Designing an antibody Fv against the RNA-binding protein Hfq

Target, Hfq from an Alphaproteobacteria bacterium: MKDSFQIHDAFLNACRKEKQQVTVFLVNGVKLQGVVSAFDGFAVLLRRSAQTQLVYKHSIATIVPAGSVDIFGKNTEDSAMSYEGDLQIA

Starting Fv: VH: EVQLVQSGAEVKKPGSSVKVSCKASGGTFGIYVLSWVRQAPGQGLEWMGGYFHLRATTNYAQKFQGRVTITADESTSTAYMELSSLRSEDTAVYYCARIEHYFSSGDDGQLIIKSYWGQGTLVTVSS VL: DIQMTQSPSSLSASVGDRVTITCRASQSVNDQLNWYQQKPGKAPKLLIYDASNLESGVPSRFSGSGSGTDFTLTISSLQPEDFATYYCQQDGDLPRTFGQGTKLEIK

In silico complex, binder last:
């Protein structure tokens, strides 16, 4: 299963689980802020107040969380496959 | 801290072009956006276009699309704005402005924004 | 383009007064609204970013509030050095746009 690990998905999942405020810079320099509520292989849902934005991954230049994130967290209670999981048919 | 120094004032004839430089010194390693903003005599501020350093992308206000070109030379820390087909209404002070974004390495990951402006370059367009 | 409308266009006030300047966006910019101060012959200086955050070194008498389309800059106790023109500017969308400015004169 380790050959399907992708650091960008682990990072997004850590941000989602910890409900981190993130700053997202798009490739054109537009800045977005919010909390990652969901993501899949192509897109990220970013929630700010009552607004939800669908942001395509290919439009993202960088994502900066407000606090530390642990992308190699424990694999006991939390499913390591909580992101879309369709990339890993087990 | 960052300092921005622009090239000197210019007097131009209608129909010509002007290229204004903006040299950054003392820079830090923040994520930044550079903007070019002009101000005609007695008027407000007008955004012309920008440069996002992380992806080297440029964007222009529609009013200037086709007449303005923004470039950057990272090796000399200098950005340029070239405005072509000058008209008398292009007489203005032209500013470069750099918005730096710093992310604290502390537990709260605080975003800190610093804004740096050049001294302005007067471009006068007259016959 | 997102239009930014400031009110008032100018005002006069005395040292010690509380001053309020408003800015309205033609559509939501969330909290991506900045306030600049400009003195004659000088480049603009950032005061407030993202509606309510003071830039480093800006005196605490300045504050910003609002979200969506309606924003306010407040100077709680006006000082002589606050004579300037104030601009709001949105950076939630491209092109970035400025308000028309508010000239503050000290009596």
């Amino acid at each position: 299963m380790k050959d399907s690990f992708q650091i960008h998905d682990a990072f997004l999942n850590a941000c989602r689980k910890e409900k981190q405020q993130v700053t997202v810079f798009l490739v054109n320099g537009v800045k977005l802020q919010g909390v990652v509520s969901a993501f899949d292989g192509f897109a990220v849902l970013l929630r700010r107040s009552a607004q939800t934005q669908l942001v395509y991954k290919h439009s993202i230049a960088t994502i900066v969380p407000a606090g530390s994130v642990d992308i190699f967290g424990k694999n006991t209670e939390d499913s390591a496959m909580s992101y879309e999981g369709d990339l890993q048919i087990a | 801290e960052v300092q921005l120094v622009q090239s000197g004032a210019e007097v131009k004839k209608p129909g010509s072009s002007v290229k204004v430089s903006c040299k950054a010194s003392g820079g830090t390693f923040g994520i930044y956006v550079l903007s070019w903003v002009r101000q005609a005599p007695g008027q407000g501020l007008e955004w012309m276009g920008g440069y996002f350093h992380l992806r080297a992308t440029t964007n222009y206000a529609q009013k200037f699309q086709g007449r303005v070109t923004i470039t950057a030379d990272e090796s000399t820390s200098t950005a340029y704005m070239e405005l072509s087909s000058l008209r008398s209404e292009d007489t203005a002070v032209y500013y470069c402005a750099r918005i730096e974004h710093y992310f604290s390495s502390g537990d709260d990951g605080q975003l800190i924004i610093k804004s740096y402006w050049g001294q302005g370059t007067l471009v006068t367009v007259s016959s | 383009d997102i239009q930014m409308t400031q009110s008032p266009s100018s005002l006069s006030a005395s040292v010690g007064d509380r001053v309020t300047i408003t800015c309205r966006a033609s559509q939501s910019v969330n909290d991506q609204l900045n306030w600049y101060q400009q003195k004659p012959g000088k480049a603009p200086k950032l005061l407030i970013y993202d509606a309510s955050n003071l830039e480093s070194g800006v005196p605490s008498r300045f504050s910003g509030s609002g979200s969506g389309t309606d924003f306010t800059l407040t100077i709680s106790s006006l000082q002589p050095e606050d004579f300037a023109t104030y601009y709001c500017q949105q950076d939630g969308d491209l092109p970035r746009t400025f308000g028309q400015g508010t000239k503050l004169e000290i009596k």

The site lay mostly on Hfq's strands, taking in a hydrophobic surface around Phe25 and Val64, the Val27–Asn28 loop, the basic residues Lys31 and Arg48, and the backbone around Ala66. Binder residues are marked HC (heavy chain) or LC (light chain), and unmarked residues are Hfq's. Numbering is sequential along each chain, not an antibody scheme.

At the start, HC loops covered Phe25 and its surroundings, while LC Asp31 and LC Asp50 formed salt bridges with Arg48 and Lys31, respectively. Each mutant was compared with the baseline, meaning the best design up to that point. All structures and outcomes here were computed, not measured.

1. HC L54R + HC D108L was predicted to impair binding. HC Leu54, in CDR-H2, had rested against Thr62, while HC Asp108, in CDR-H3, only grazed Ala66 and Gly67. The mutant could not be placed reliably. A long, charged side chain may have suited the leucine's spot poorly, but either substitution could have been responsible.

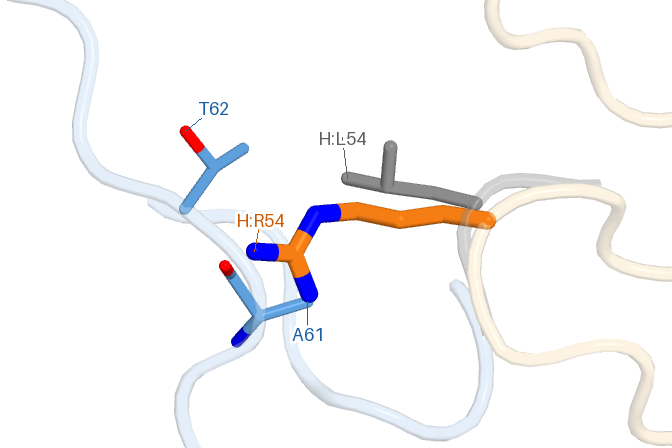
HC L54R overlaid on the earlier pose near Ala61 and Thr62, with the old side chain gray, the new one orange and Hfq residues blue. Only one of the repeated predictions is pictured each time, with dashes for its possible hydrogen bonds; only those that persist from model to model count as bonds in the text.

2. HC F103I + LC L94S made predicted affinity fall sharply. HC Phe103, in CDR-H3, had covered Thr23, Phe25 and Val64, and LC Leu94, in CDR-L3, had leaned on Asn28 and Val30. No dependable pose emerged. Both replacements were smaller, so a loss of nonpolar packing was a plausible cause.

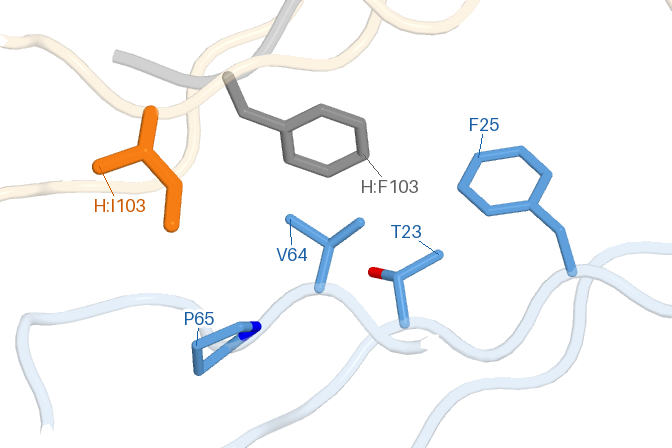
HC F103I beside Thr23, Phe25, Val64 and Pro65.

3. HC G30E + LC Q32E was less likely to bind, by the model. HC Gly30, in CDR-H1, had no stable contact, whereas LC Gln32, in CDR-L1, hydrogen-bonded to the Lys31 backbone. Glutamate lacks the amide's hydrogen-bond donor, which may have mattered, though the mutant's pose was too uncertain to tell.

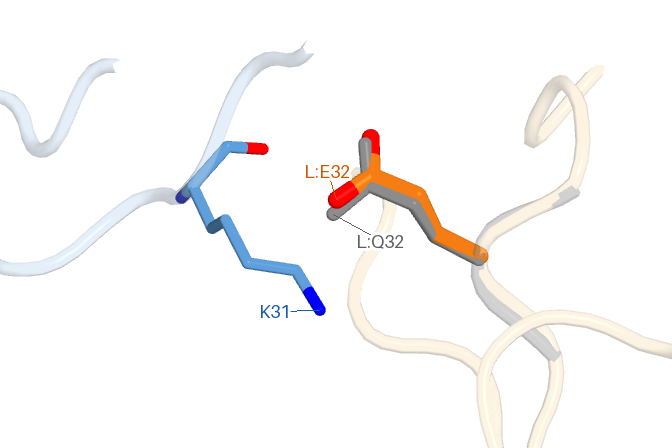
LC Q32E overlaid on the earlier pose beside Lys31.

4. HC D107E + LC Q32N was predicted to improve binding and became the baseline. The shorter LC Asn32 kept an amide and the bond to the Lys31 backbone. HC Asp107 had skimmed Gly67 and Ser68, and the glutamate skimmed only Gly67. Elsewhere, HC His101 began packing against Lys31, suggesting a closer fit there, although neither substitution was tested alone.

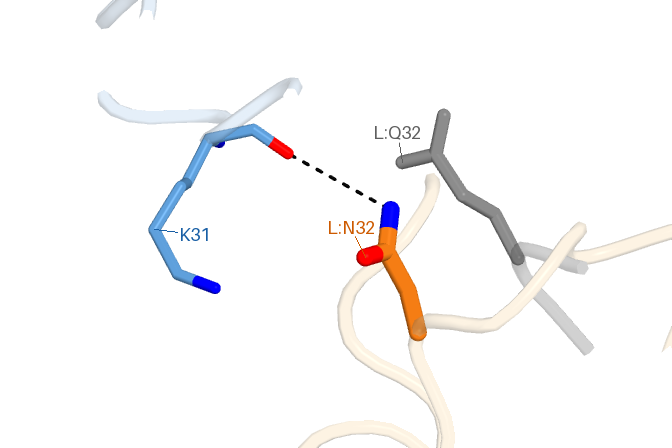
LC Q32N next to Lys31.

5. HC R55A + HC S104T had a positive predicted effect, and both were carried forward. HC Arg55, in CDR-H2, had lain against Val27 and Ala61, and alanine kept just the Val27 contact. Neither serine nor threonine at HC 104 engaged Hfq consistently. The long cationic side chain was apparently dispensable, but the contacts did not explain the gain.

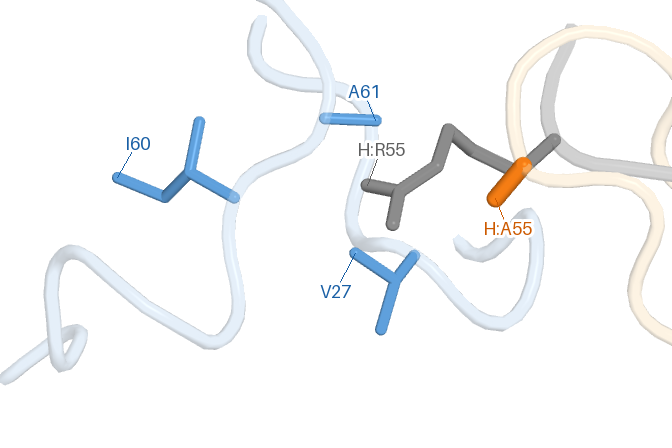
HC R55A with Val27, Ile60 and Ala61.

6. HC H101E + LC D31K was predicted to be very harmful. HC His101, in CDR-H3, had contacted Phe25 and Lys31, and LC Asp31, in CDR-L1, had paired with Arg48. The model found no convincing pose. Presumably lysine turned an attraction to Arg48 into repulsion, while glutamate put a charge where a ring had met Phe25.

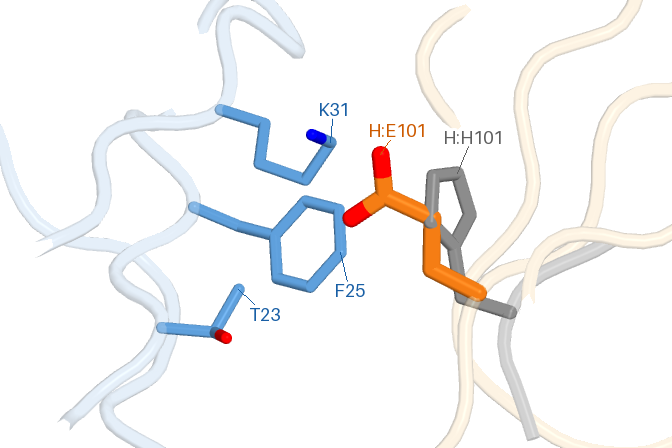
HC H101E overlaid on the earlier pose near Thr23, Phe25 and Lys31.

7. With HC G109R + LC R96E, predicted affinity rose, giving a new baseline. HC Arg109, in CDR-H3, kept glycine's main-chain hydrogen bond with Ala66, packed against that residue and added a bond to the Pro65 backbone. LC Glu96, in CDR-L3, gave up the arginine's bond to the Gly29 backbone. HC Leu111 reached Lys31, while HC Phe52 left Ala61 and HC Asn59 lost its bond to Asn28. The firmer hold around Ala66 may have outweighed these losses.

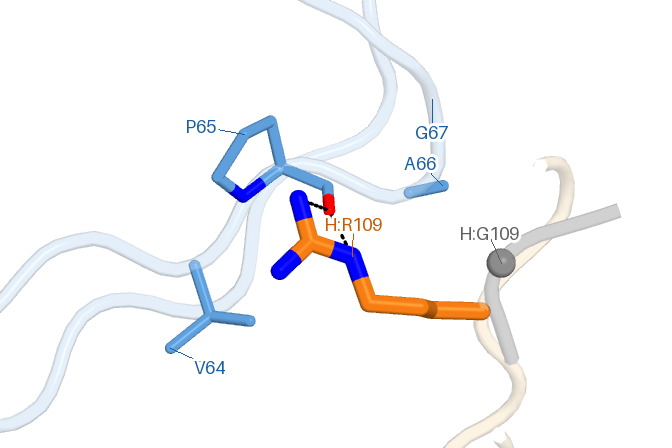
HC G109R alongside Val64, Pro65, Ala66 and Gly67.

8. HC I31L + HC L54F had a strongly negative predicted effect. HC Leu31, in CDR-H1, touched Phe25 as isoleucine had. HC Phe54, however, left the leucine's place at Thr62 for Phe25 and Gly29, and HC Phe52 lost Phe25, Val27 and Asn28. The new ring seemed to displace its neighbor, and a restored bond from HC Asn59 to Asn28 did not compensate.

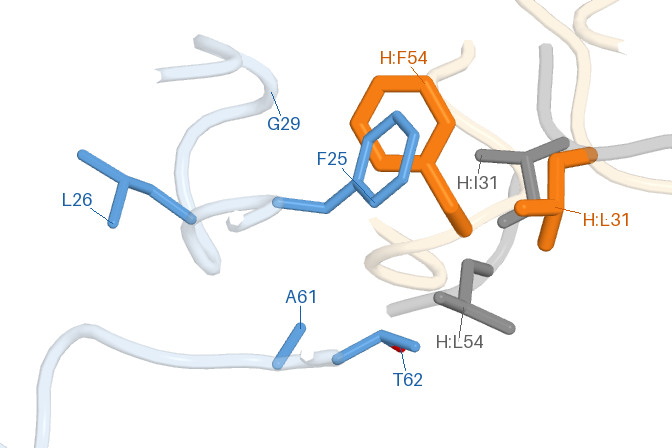
HC I31L + HC L54F near Phe25, Gly29, Ala61 and Thr62.

9. HC R109Q + LC N32F was much less likely to bind, by the model. HC Gln109 touched Ser68 instead of bonding to Pro65 and Ala66. LC Phe32 traded the Lys31 backbone bond for packing against Thr23, Lys31, Leu32 and Gln33. The pose shifted, bringing new contacts at Ala61 and Arg48 but taking HC Phe103 off Thr23 and Phe25, and HC His101 off Lys31. The added packing apparently came at the expense of more valuable contacts.

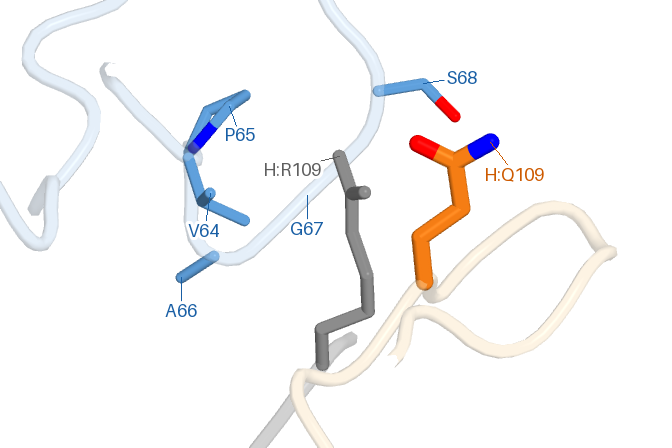
HC R109Q beside the stretch from Val64 to Ser68.

10. HC R109G + LC N32E lowered predicted affinity. Of the arginine's contacts, HC Gly109 retained only the main-chain bond with Ala66. LC Glu32 exchanged the Lys31 backbone bond for salt bridges to Lys31 and Arg48 and a hydrogen bond to Gln33. HC Phe52 regained Ala61, and HC Asn59 regained Asn28. Charged groups must shed water to pair, so the new bridges may have been worth less than what was removed.

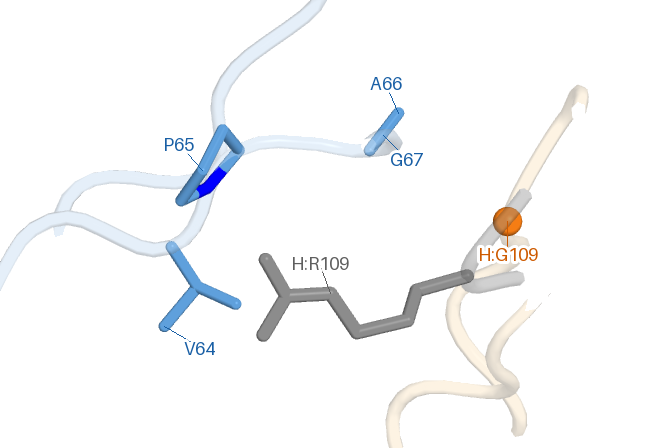
HC R109G with Val64, Pro65, Ala66 and Gly67.

11. HC H101Y + LC N30I was predicted to be helpful and became the baseline. HC Tyr101 met Phe25 and Lys31 as histidine had, but with a larger ring. In CDR-L1, LC Ile30 replaced a hydrogen bond to Gln53 with packing against Arg48, Gln51 and Gln53. Long polar side chains have nonpolar stems, which probably suited isoleucine. Either substitution or both could have supplied the gain.

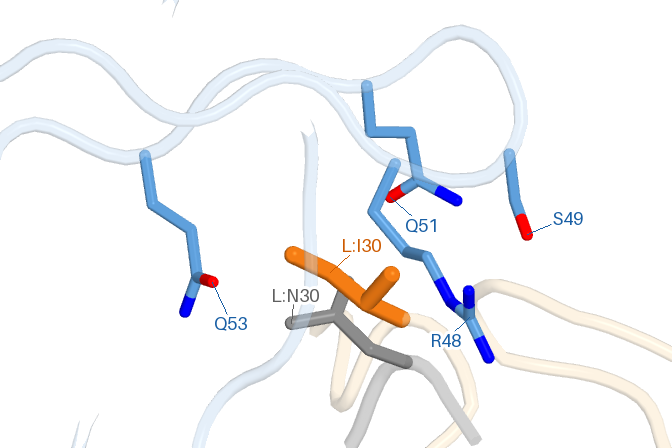
LC N30I among Arg48, Ser49, Gln51 and Gln53.

12. HC L54F + HC Y101H was predicted to impair binding severely. HC His101 still touched Phe25 and Lys31. HC Phe54 again abandoned Thr62 for Phe25 and Gly29, and HC Phe52 again lost Phe25, Val27 and Asn28. Seeing the rearrangement of mutant 8 with a different partner substitution pointed to crowding by HC Phe54, though losing the tyrosine may have contributed.

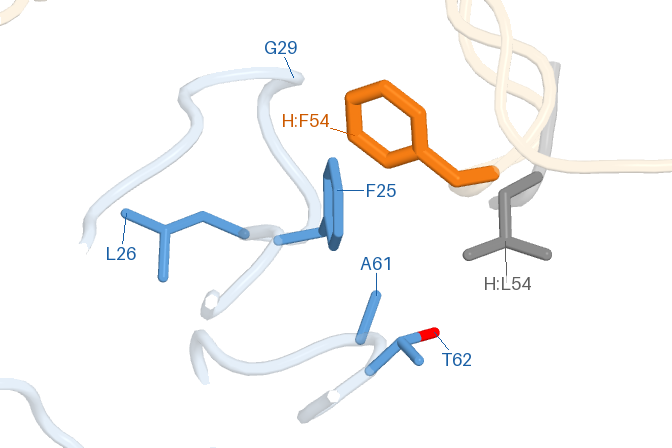
HC L54F near Phe25, Gly29, Ala61 and Thr62.

13. HC I99R + HC Y101F was predicted to be harmless but no real improvement, so the baseline stayed. HC 99, in CDR-H3, made no lasting contact as either residue. HC Phe101 preserved the packing against Phe25 and Lys31, suggesting that the tyrosine's ring mattered more than its hydroxyl. LC Asn32 moved its bond from the backbone of Lys31 to the side chain.

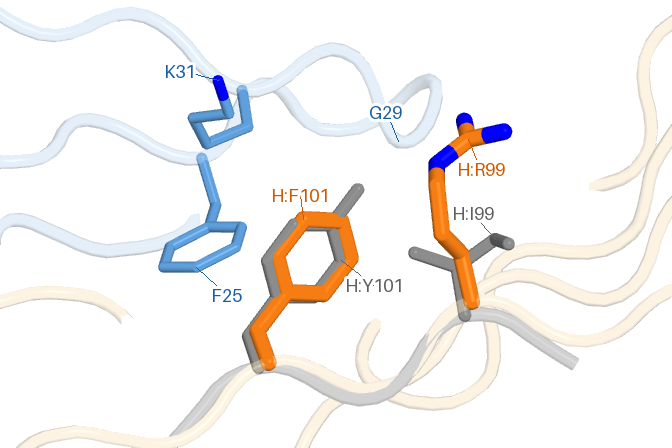
HC I99R + HC Y101F with Phe25, Gly29 and Lys31.

14. For HC Y101W + HC F103E, the predicted effect was negative. HC Trp101 held on to Phe25 and Lys31, but HC Glu103 reached only Val64, losing Thr23 and Phe25. HC Leu111 moved from Lys31 onto that patch, and HC Arg109 lost its Pro65 bond and Ala66 packing. A carboxylate was probably a poor cover for this largely nonpolar surface, and tryptophan's own effect remained unresolved.

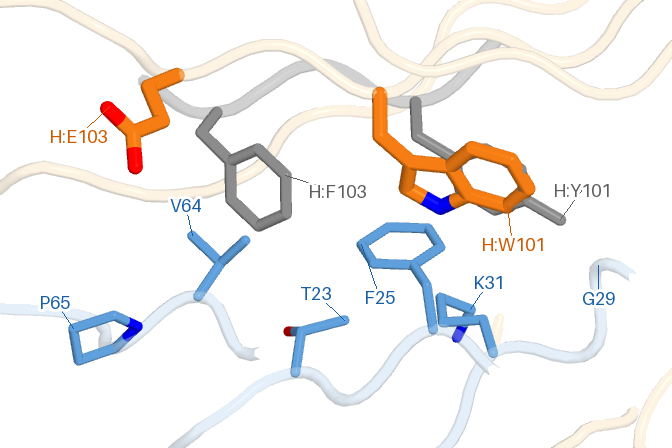
HC Y101W + HC F103E around Thr23, Phe25, Lys31 and Val64.

15. HC F103Y + HC D108V was predicted to be harmful. HC 108 merely brushed Ala66 before and after, while HC Tyr103 kept Val64 but lost Thr23 and Phe25. Even an added hydroxyl may have been enough to unseat this ring, although a contribution from the valine could not be excluded.

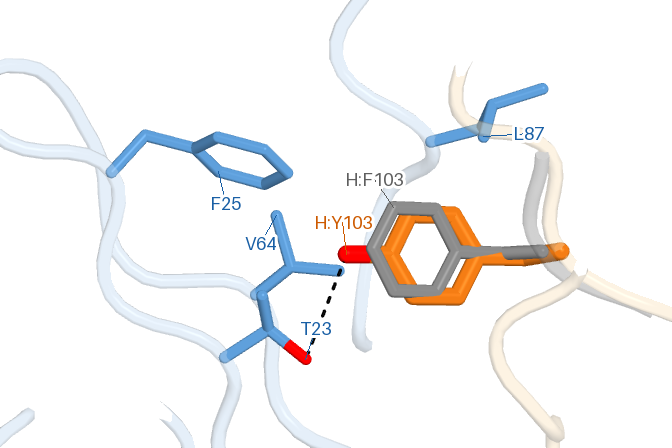
HC F103Y with Thr23, Phe25, Val64 and Leu87.

16. With HC R109E + LC D31Q, predicted affinity fell. In the baseline, HC Arg109 bonded to the backbones of Pro65, Ala66 and Gly67, whereas glutamate made no persistent contact. LC Gln31 still packed against Arg48, but with a neutral hydrogen bond in place of the salt bridge. Both anchors appeared weakened, despite HC Asn59 recovering its bond to Asn28.

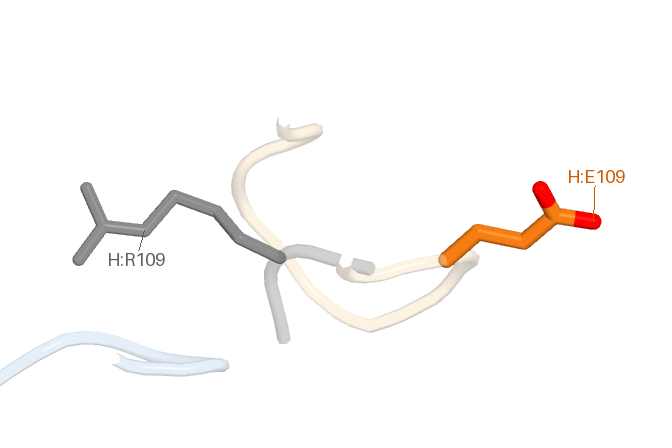
HC R109E, with the old binder overlaid on the new pose and no Hfq residue close enough to draw.

17. HC T57R + HC F103L was less likely to bind, by the model. In CDR-H2, HC Arg57 lay against Val27 without threonine's bond to its backbone. HC Leu103 left Thr23, Phe25 and Val64 for Hfq's C-terminal tail, touching Leu87 and making main-chain bonds with Gln88 and Ala90. HC Leu111 picked up Thr23, and HC Arg109 lost its Pro65 bond. The tail contacts seemed a poor exchange for those lost.

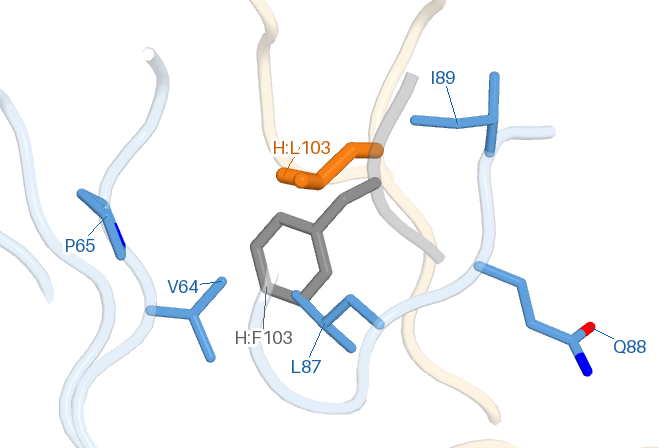
HC F103L, with the old binder overlaid on the new pose, near Val64, Pro65, Leu87, Gln88 and Ile89.

The best design overall was mutant 11, which was predicted to bind far better than the starting Fv and had a confidently modelled interface. It carried HC R55A + HC H101Y + HC S104T + HC D107E + HC G109R + LC N30I + LC Q32N + LC R96E.

Final Fv: VH: EVQLVQSGAEVKKPGSSVKVSCKASGGTFGIYVLSWVRQAPGQGLEWMGGYFHLAATTNYAQKFQGRVTITADESTSTAYMELSSLRSEDTAVYYCARIEYYFTSGEDRQLIIKSYWGQGTLVTVSS VL: DIQMTQSPSSLSASVGDRVTITCRASQSVIDNLNWYQQKPGKAPKLLIYDASNLESGVPSRFSGSGSGTDFTLTISSLQPEDFATYYCQQDGDLPETFGQGTKLEIK

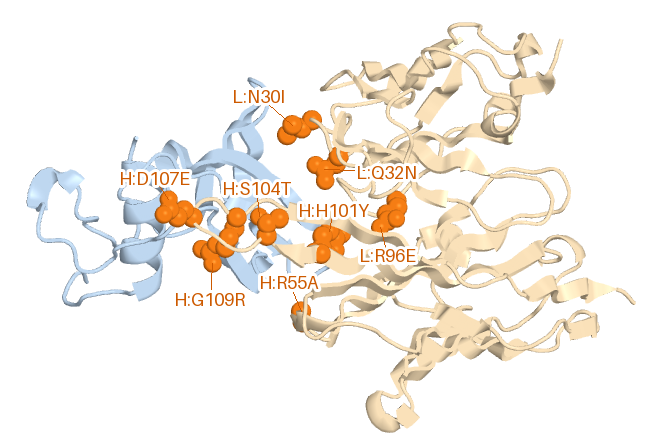
The final complex, with Hfq pale blue, the Fv pale orange and side chains that differ from the start as orange spheres.

Because substitutions came in pairs, the preferences at single positions are inferences. The predictions favored an aromatic cluster around Phe25, made of HC Phe52, HC Phe103 and tyrosine or phenylalanine at HC 101. Beside it, they favored leucine at HC 54 against Thr62, with small residues at HC 55 and HC 57 against Val27. Around this core, the preferred designs had arginine at HC 109 for the Pro65–Gly67 backbone, a short amide at LC 32 for Lys31, an acid at LC 31 for Arg48 and an aliphatic side chain at LC 30. They also retained LC Leu94 on Asn28 and Val30, and the never-varied salt bridge from LC Asp50 to Lys31.

The predictions disfavored mutants that replaced HC Phe103, even with tyrosine, crowded HC Phe52 with a ring at HC 54, removed HC Arg109, or neutralized or reversed the charge of LC Asp31. Extra contacts elsewhere did not rescue designs that pulled those phenylalanines off Phe25 or loosened the hold around Ala66.